The target is a bacterial DUF503 domain-containing protein.

Target sequence: MLLYLELKIFIRSSHSLKDKRQVVHSIKDRLKSRYNLSVSELNSDNKWQTATLGIAYVGQDGKDMERMKRNIEENIYLNGNAEILSVKEEIL

Starting nanobody (both chains are numbered sequentially): QVQLVETGGGLVQPGGSLRLSCTASGFAFSNNNMTWYRQAPGKQRELVAVINDAGDRTNYTDSVRGRFTISRDNTKNMVYLQMNSLKPEDTAVYYCNVAGVDSWGQGTQVTVSS

Folding the sequences together gives this model.
Amino acid sequence: MLLYLELKIFIRSSHSLKDKRQVVHSIKDRLKSRYNLSVSELNSDNKWQTATLGIAYVGQDGKDMERMKRNIEENIYLNGNAEILSVKEEIL
Amino acid sequence: QVQLVETGGGLVQPGGSLRLSCTASGFAFSNNNMTWYRQAPGKQRELVAVINDAGDRTNYTDSVRGRFTISRDNTKNMVYLQMNSLKPEDTAVYYCNVAGVDSWGQGTQVTVSS
Repeated sequence: MLLYLELKIFIRSSHSLKDKRQVVHSIKDRLKSRYNLSVSELNSDNKWQTATLGIAYVGQDGKDMERMKRNIEENIYLNGNAEILSVKEEIL
Repeated sequence: QVQLVETGGGLVQPGGSLRLSCTASGFAFSNNNMTWYRQAPGKQRELVAVINDAGDRTNYTDSVRGRFTISRDNTKNMVYLQMNSLKPEDTAVYYCNVAGVDSWGQGTQVTVSS
């Protein structure tokens, strides 16, 4: 099964586009290093405190998908100095 | 087997305080991050607060930042949520959990009502 997540994140500590790029890069690297998933920043814009991440994960079943969603959420909150504003989820 | 037991919920007036406790067993508690979630009737379960394994990094959802404090005691396998300045919007069943665990405790009901 394929889980696709589209996450809009808020980076409270960001005060410039440079700050945002550094935090987003760090989040992407940590997620890819800890989990078997694909992650990309979507829809570049001029907002310096928000970013959209697209994440793809191949999992076994619904429980595996739910565990991975929680892992991603916790990682963003604990390590990214960021929070999640919205989630769009598709199971393919 | 993993066991998670939440306590400390109750009925309080707006502006009041409660302290929630979670006792955890059946896994290596001190090696895991811990998360408080809440679920209001008719809503999805949402993250409230998270704390890392060492207890020195925390984060909160925006609606509780500055009002709630997560802490842990690795010698007792406990995680806590100090809730101050409670609002009716905080009314929910509160759960502690860890991301890799599929089982949930019964939760503890928090009701904030004038």

Every structure and binding outcome here is a computed prediction, and none was measured experimentally.

Round 1 combined N32Y in CDR1, D53Y in CDR2 and V101N in CDR3, for a large predicted loss. Binder N32 and D53 had made no lasting contact, while V101 had hydrogen-bonded through its backbone to target R70. The variant could not be placed with confidence, so the contacts offered no explanation, and the starting design remained the running best.

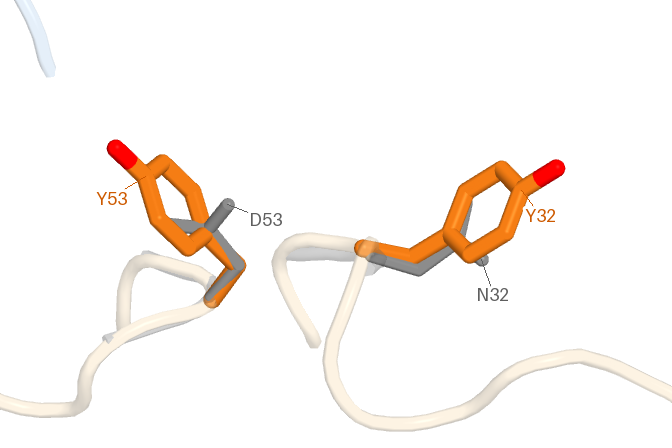
N32Y and D53Y on the earlier pose, with old side chains gray, new ones orange and no target residues (blue elsewhere) near enough to show. Here and below, any dashes link polar atoms that lie close in one sampled model; the text goes by what most predictions agree on, which may be fewer bonds.

Round 2 tried N33L in CDR1 and A99S in CDR3, and predicted affinity was lower. Binder N33 had rested on target L78, and A99 on R70 and N71. The nanobody now sat differently, with L33 against target E74 and Y77, and S99 against Y77. The original placement apparently suited this helix better.

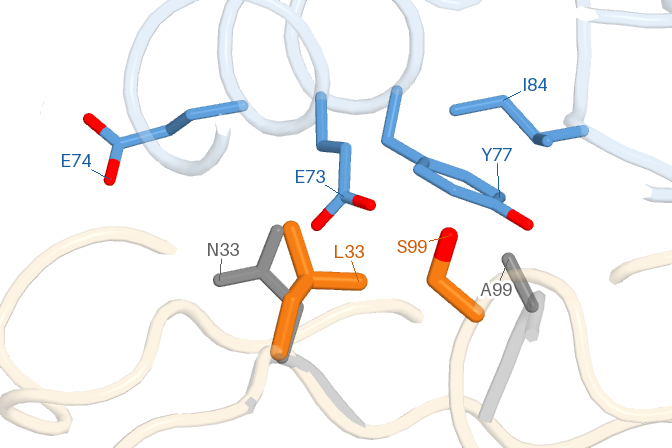
A99S and N33L near target E73, E74, Y77 and I84, with the old binder overlaid on the new pose.

In round 3, V50Q and R57D in CDR2 and V98L in CDR3 brought a steep predicted loss. Binder V50 had packed against target Y77 and L78, R57 had hydrogen-bonded to the L78 backbone, and the V98 backbone had bonded to R70. No reliable pose emerged. Glutamine may suit that hydrophobic patch poorly, and aspartate cannot donate a hydrogen bond as arginine does, but neither was tested alone.

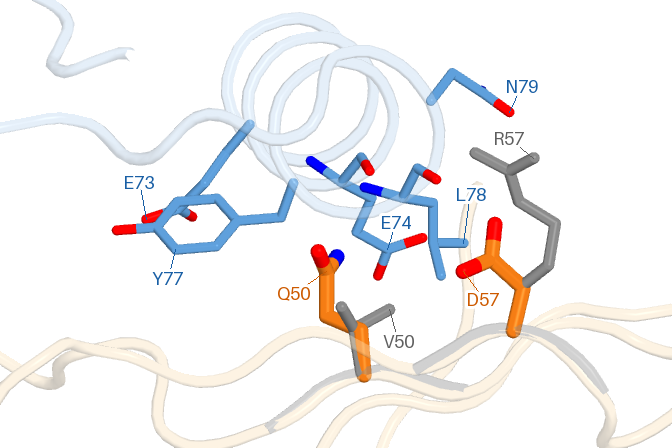
V50Q and R57D on the earlier pose, near target E73, E74, Y77, L78 and N79.

Round 4 joined D53Y and A54R in CDR2 with V101N, and predicted affinity fell sharply. Of the replaced residues, only V101 had a steady contact, its backbone bond to target R70. The pose was again uncertain, and because rounds 1 and 4 shared both D53Y and V101N, their effects could not be separated.

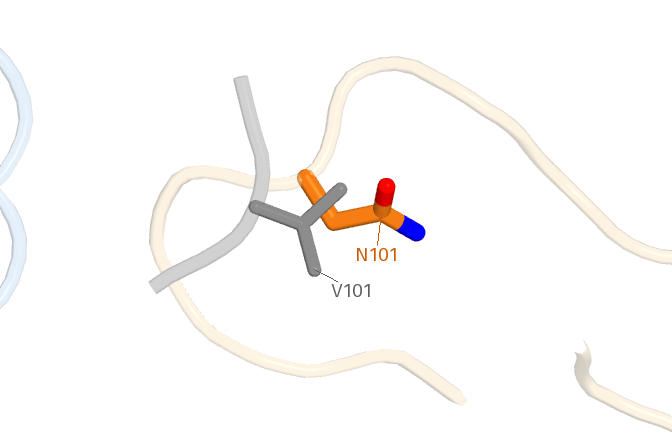
V101N, with no target residue near enough to show.

Round 5 introduced N59I in CDR2 with N97E and A99E in CDR3, giving a large predicted loss. Binder N59 had lain against target Y77 and hydrogen-bonded to the backbone of Y77 and A82, bonds an isoleucine side chain cannot form. Binder N97 had grazed target R70, and A99 had packed against R70 and N71. The variant had no dependable pose, though the added acids may have been repelled by nearby target E74.

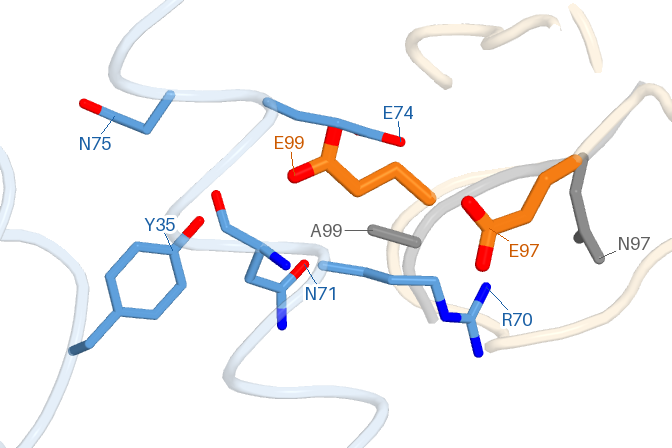
A99E and N97E on the earlier pose, near target Y35, R70, N71, E74 and N75.

With V50F and I51Y in CDR2, round 6 had much lower predicted affinity. Binder V50 had fitted against target Y77 and L78, while I51 only brushed L78. The complex could not be modelled confidently. Aromatic rings may have crowded the patch or distorted CDR2, suggesting that hydrophobicity alone was not enough.

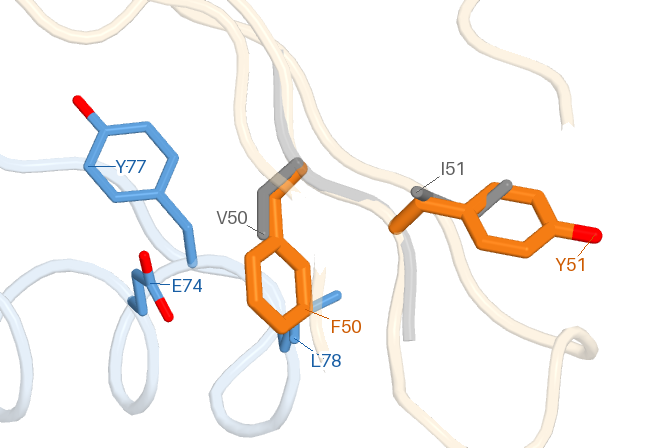
V50F and I51Y on the earlier pose, near target E74, Y77 and L78.

Round 7 paired R57K with N59V in CDR2, and the result was a predicted loss. Both original residues had hydrogen-bonded to the target backbone, R57 at L78 and N59 at Y77 and A82. No trustworthy pose was found. Lysine kept the charge, whereas valine, like isoleucine earlier, removed the amide, a plausible but unisolated cause.

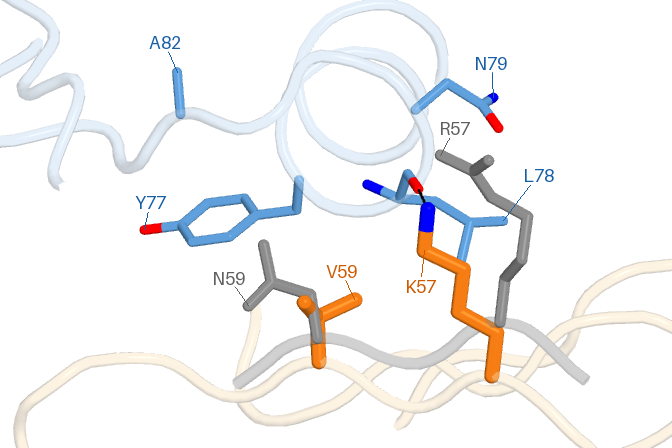
N59V and R57K near target Y77, L78, N79 and A82.

Round 8 tested A99E alone, and predicted affinity dropped heavily. The alanine had sat against target R70 and N71, and the glutamate variant could not be placed reliably. Repulsion from target E74 was a likely reason. This mutation could by itself have accounted for round 5.

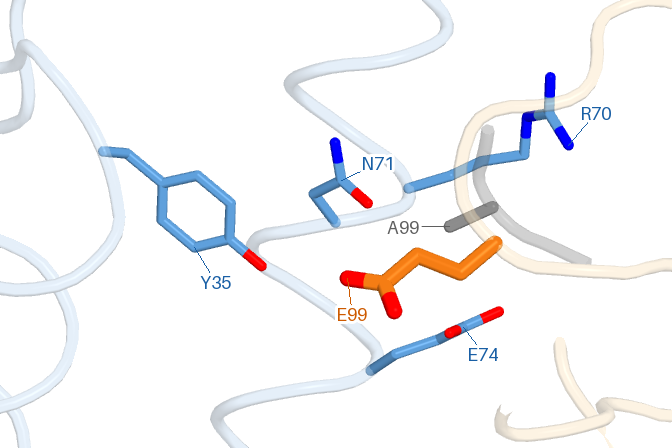
A99E on the earlier pose, near target Y35, R70, N71 and E74.

In round 9, T58S in CDR2 and V101N left predicted affinity about the same. Binder S58 skimmed target L78 as threonine had, and N101 kept the backbone bond to R70. This shifted suspicion for rounds 1 and 4 toward D53Y, although it was never tried alone. The starting design was still the running best.

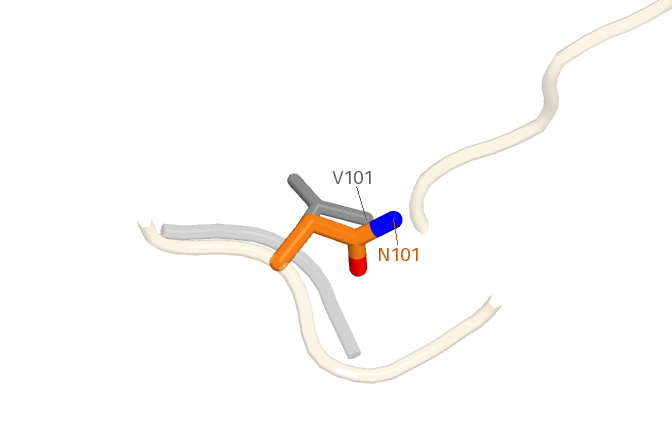
V101N, with no target residue within drawing distance.

Round 10 made the single mutation V101F and produced a predicted gain. The backbone bond to target R70 persisted, and hydrogen bonds appeared from binder Y37, in the framework, to target E73 and from binder N97 to R70. The ring had no steady contact of its own to explain the gain, so it may have acted by settling CDR3. This became the running best.

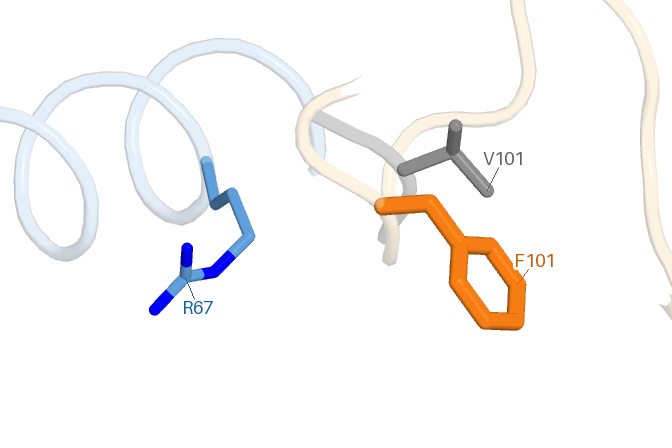
V101F near target R67.

Round 11 added A99Q and G100D in CDR3, and predicted affinity was much higher. Binder A99 had packed against target R70 and N71 and made a backbone bond to R70, while G100 had hardly touched R67 and N71. Now Q99 hydrogen-bonded to target R34 and E74. Binder D100 formed a salt bridge with R34 and hydrogen bonds with Y35 and N71. The loop thus reached another helix, and a neutral amide at 99 could bond to both charges, which may explain why it fitted where glutamate had not. Both mutations were carried forward.

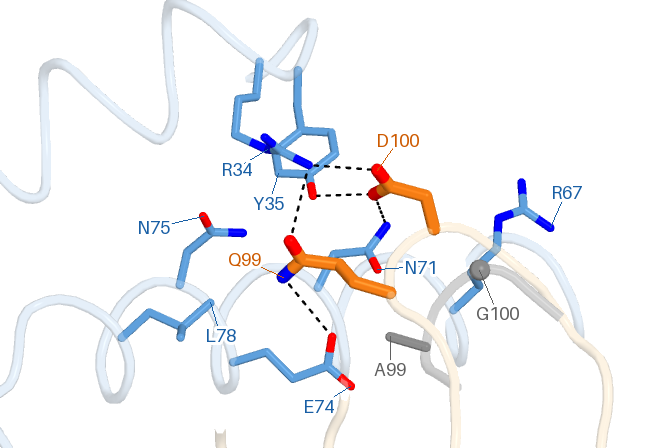
A99Q and G100D near target R34, Y35, R67, N71, E74, N75 and L78.

Round 12 tried R57V and Q99G, with essentially no predicted change. Binder R57 had packed against target L78, which valine only grazed. Glycine gave up the Q99 bonds to target R34 and E74, and binder D100 lost its bonds to N71 but kept its salt bridge. Unless the mutations offset each other, neither side chain was essential. The running best was unchanged.

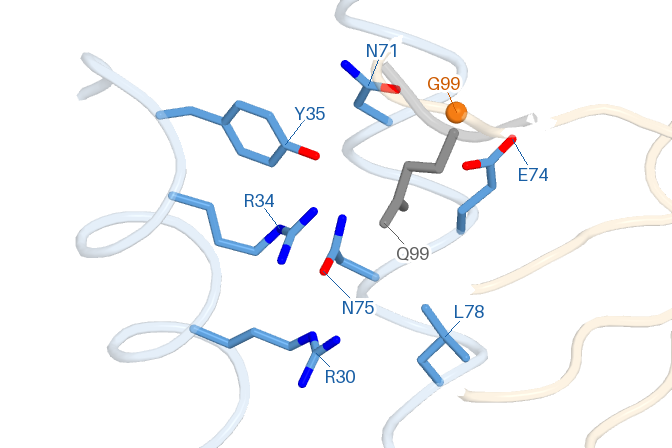
Q99G near target R30, R34, Y35, N71, E74, N75 and L78.

Round 13 tested D100S alone, at a large predicted loss. Serine retained none of the aspartate's contacts with target R34, Y35 and N71, and binder Q99 also lost its bonds to R34 and E74. Together with round 12, this suggested that D100 anchored the loop and supplied most of the gain in round 11.

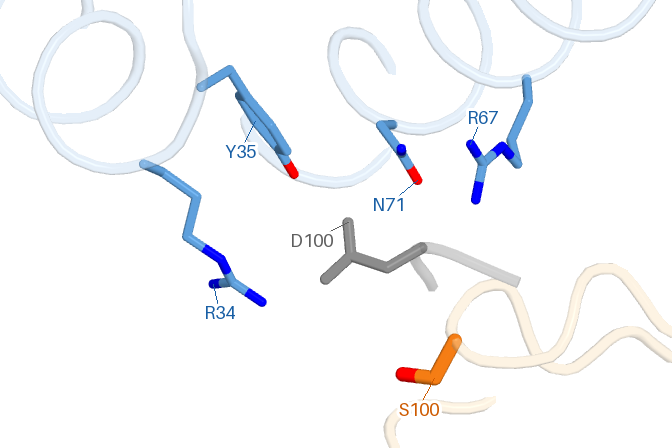
D100S near target R34, Y35, R67 and N71.

Round 14 combined N97Q, Q99H and D102A in CDR3, and predicted affinity was far lower. Binder Q97 packed against target R70, which asparagine had only brushed, and H99 kept the bonds to R34 and E74 while adding Y35. However, A102 lost the aspartate's salt bridge with target R70, and binder D100 lost its own with R34. The new contacts probably could not make up for those charge pairs.

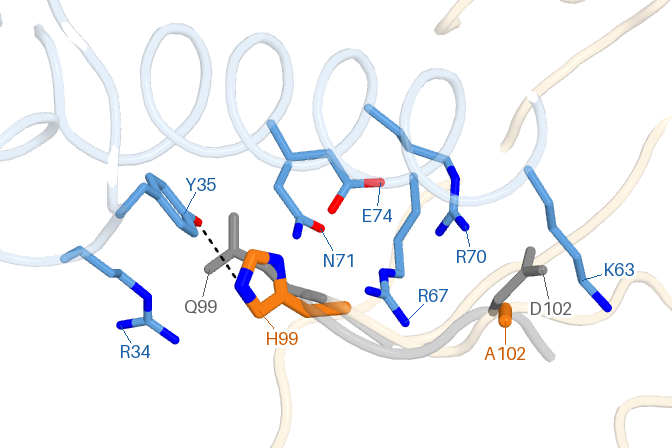
Q99H and D102A near target R34, Y35, K63, R67, R70, N71 and E74.

In round 15, N32Q, N97R and F101Y together yielded a predicted gain. Where binder N97 had lightly touched target R70 and E74, R97 packed against R70, hydrogen-bonded to N71 and formed a salt bridge with E74. Binder Q32 stayed out of contact, Y101 lost the backbone bond to target R70, and D100 lost its bond to Y35. The long, positive arginine was the likeliest source of the gain, though it was not isolated. All three mutations entered the running best.

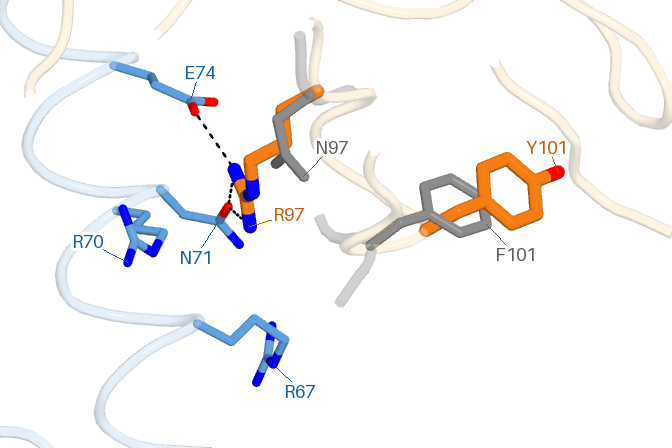
N97R and F101Y near target R67, R70, N71 and E74.

Round 16 applied R97G and D100N, and a large predicted loss followed. Glycine gave up everything the arginine had done at target R70, N71 and E74. Binder N100 hydrogen-bonded to target Y35 and N71 but could not form the salt bridge with R34. Neutral bonds again seemed a poor substitute for paired charges.

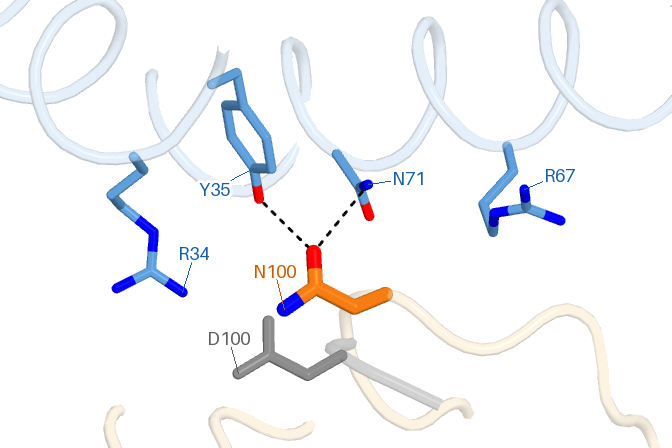
D100N near target R34, Y35, R67 and N71.

Round 17 made N52G in CDR2, and predicted affinity held about level. Asparagine and glycine both only skimmed target L78, so this side chain appeared dispensable. The mutation was not kept.

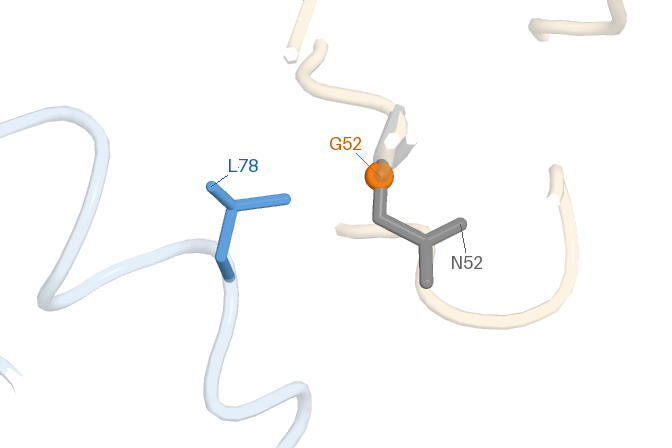
N52G near target L78.

Round 18 returned CDR3 positions to their starting residues with R97N, Q99A and D100G, and predicted affinity fell steeply. The salt bridges to target E74 and R34 disappeared along with the Q99 hydrogen bonds, leaving only glancing contacts at these positions. Binder Y101 regained the backbone bond to target R70, which apparently did little to compensate.

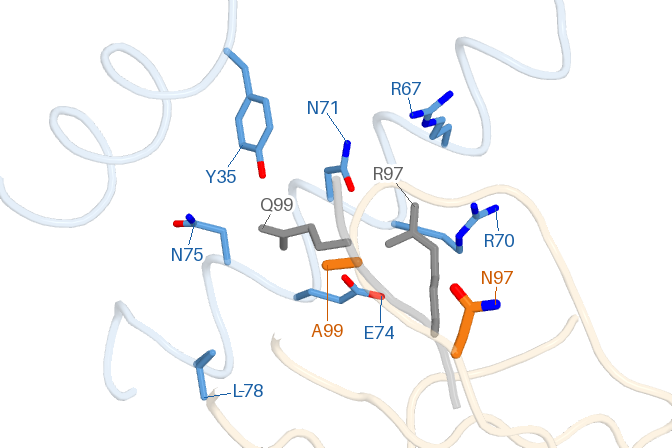
Q99A and R97N near target Y35, R67, R70, N71, E74, N75 and L78.

The best design overall came from round 15. It carried N32Q, N97R, A99Q, G100D and V101Y, with a confidently modelled interface and much higher predicted affinity than the start.

Final nanobody: QVQLVETGGGLVQPGGSLRLSCTASGFAFSNQNMTWYRQAPGKQRELVAVINDAGDRTNYTDSVRGRFTISRDNTKNMVYLQMNSLKPEDTAVYYCRVQDYDSWGQGTQVTVSS

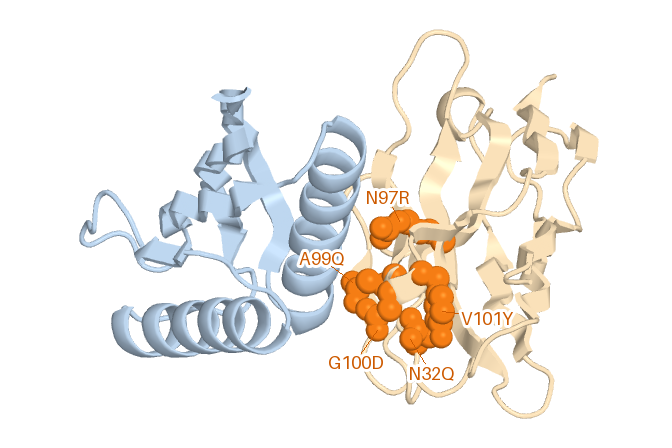
The final complex, with the target pale blue, the binder pale orange and side chains that differ from the start as orange spheres.

Against this target, the predictions favored a CDR3 with charges matched to the helices. The firmest evidence was for aspartate at binder position 100, paired with target R34. Arginine at 97, reaching target E74, was also favored, though only tested in combination. Position 99 accepted a neutral glutamine or even glycine, while glutamate there was strongly disfavored. An aromatic residue at 101 was favored without a clear contact to explain it, and D102 looked worth keeping near target R67 and R70.

The rest of the modelled interface came from the starting design. Binder T35 and Y37 hydrogen-bonded to target E74, L47 and the compact V50 covered Y77, N33 and V50 met L78, and N59 bonded to the backbone of Y77 and A82. Binder W104 packed against target R70, and R65 paired with E83. Binder positions 52, 57 and 58 tolerated the smaller neutral residues G, V and S, respectively. The predictions argued against removing the CDR3 charges and, less firmly because those mutations came in groups, against tyrosine at 53, larger side chains at 50 and 51, and a hydrophobic residue in place of N59.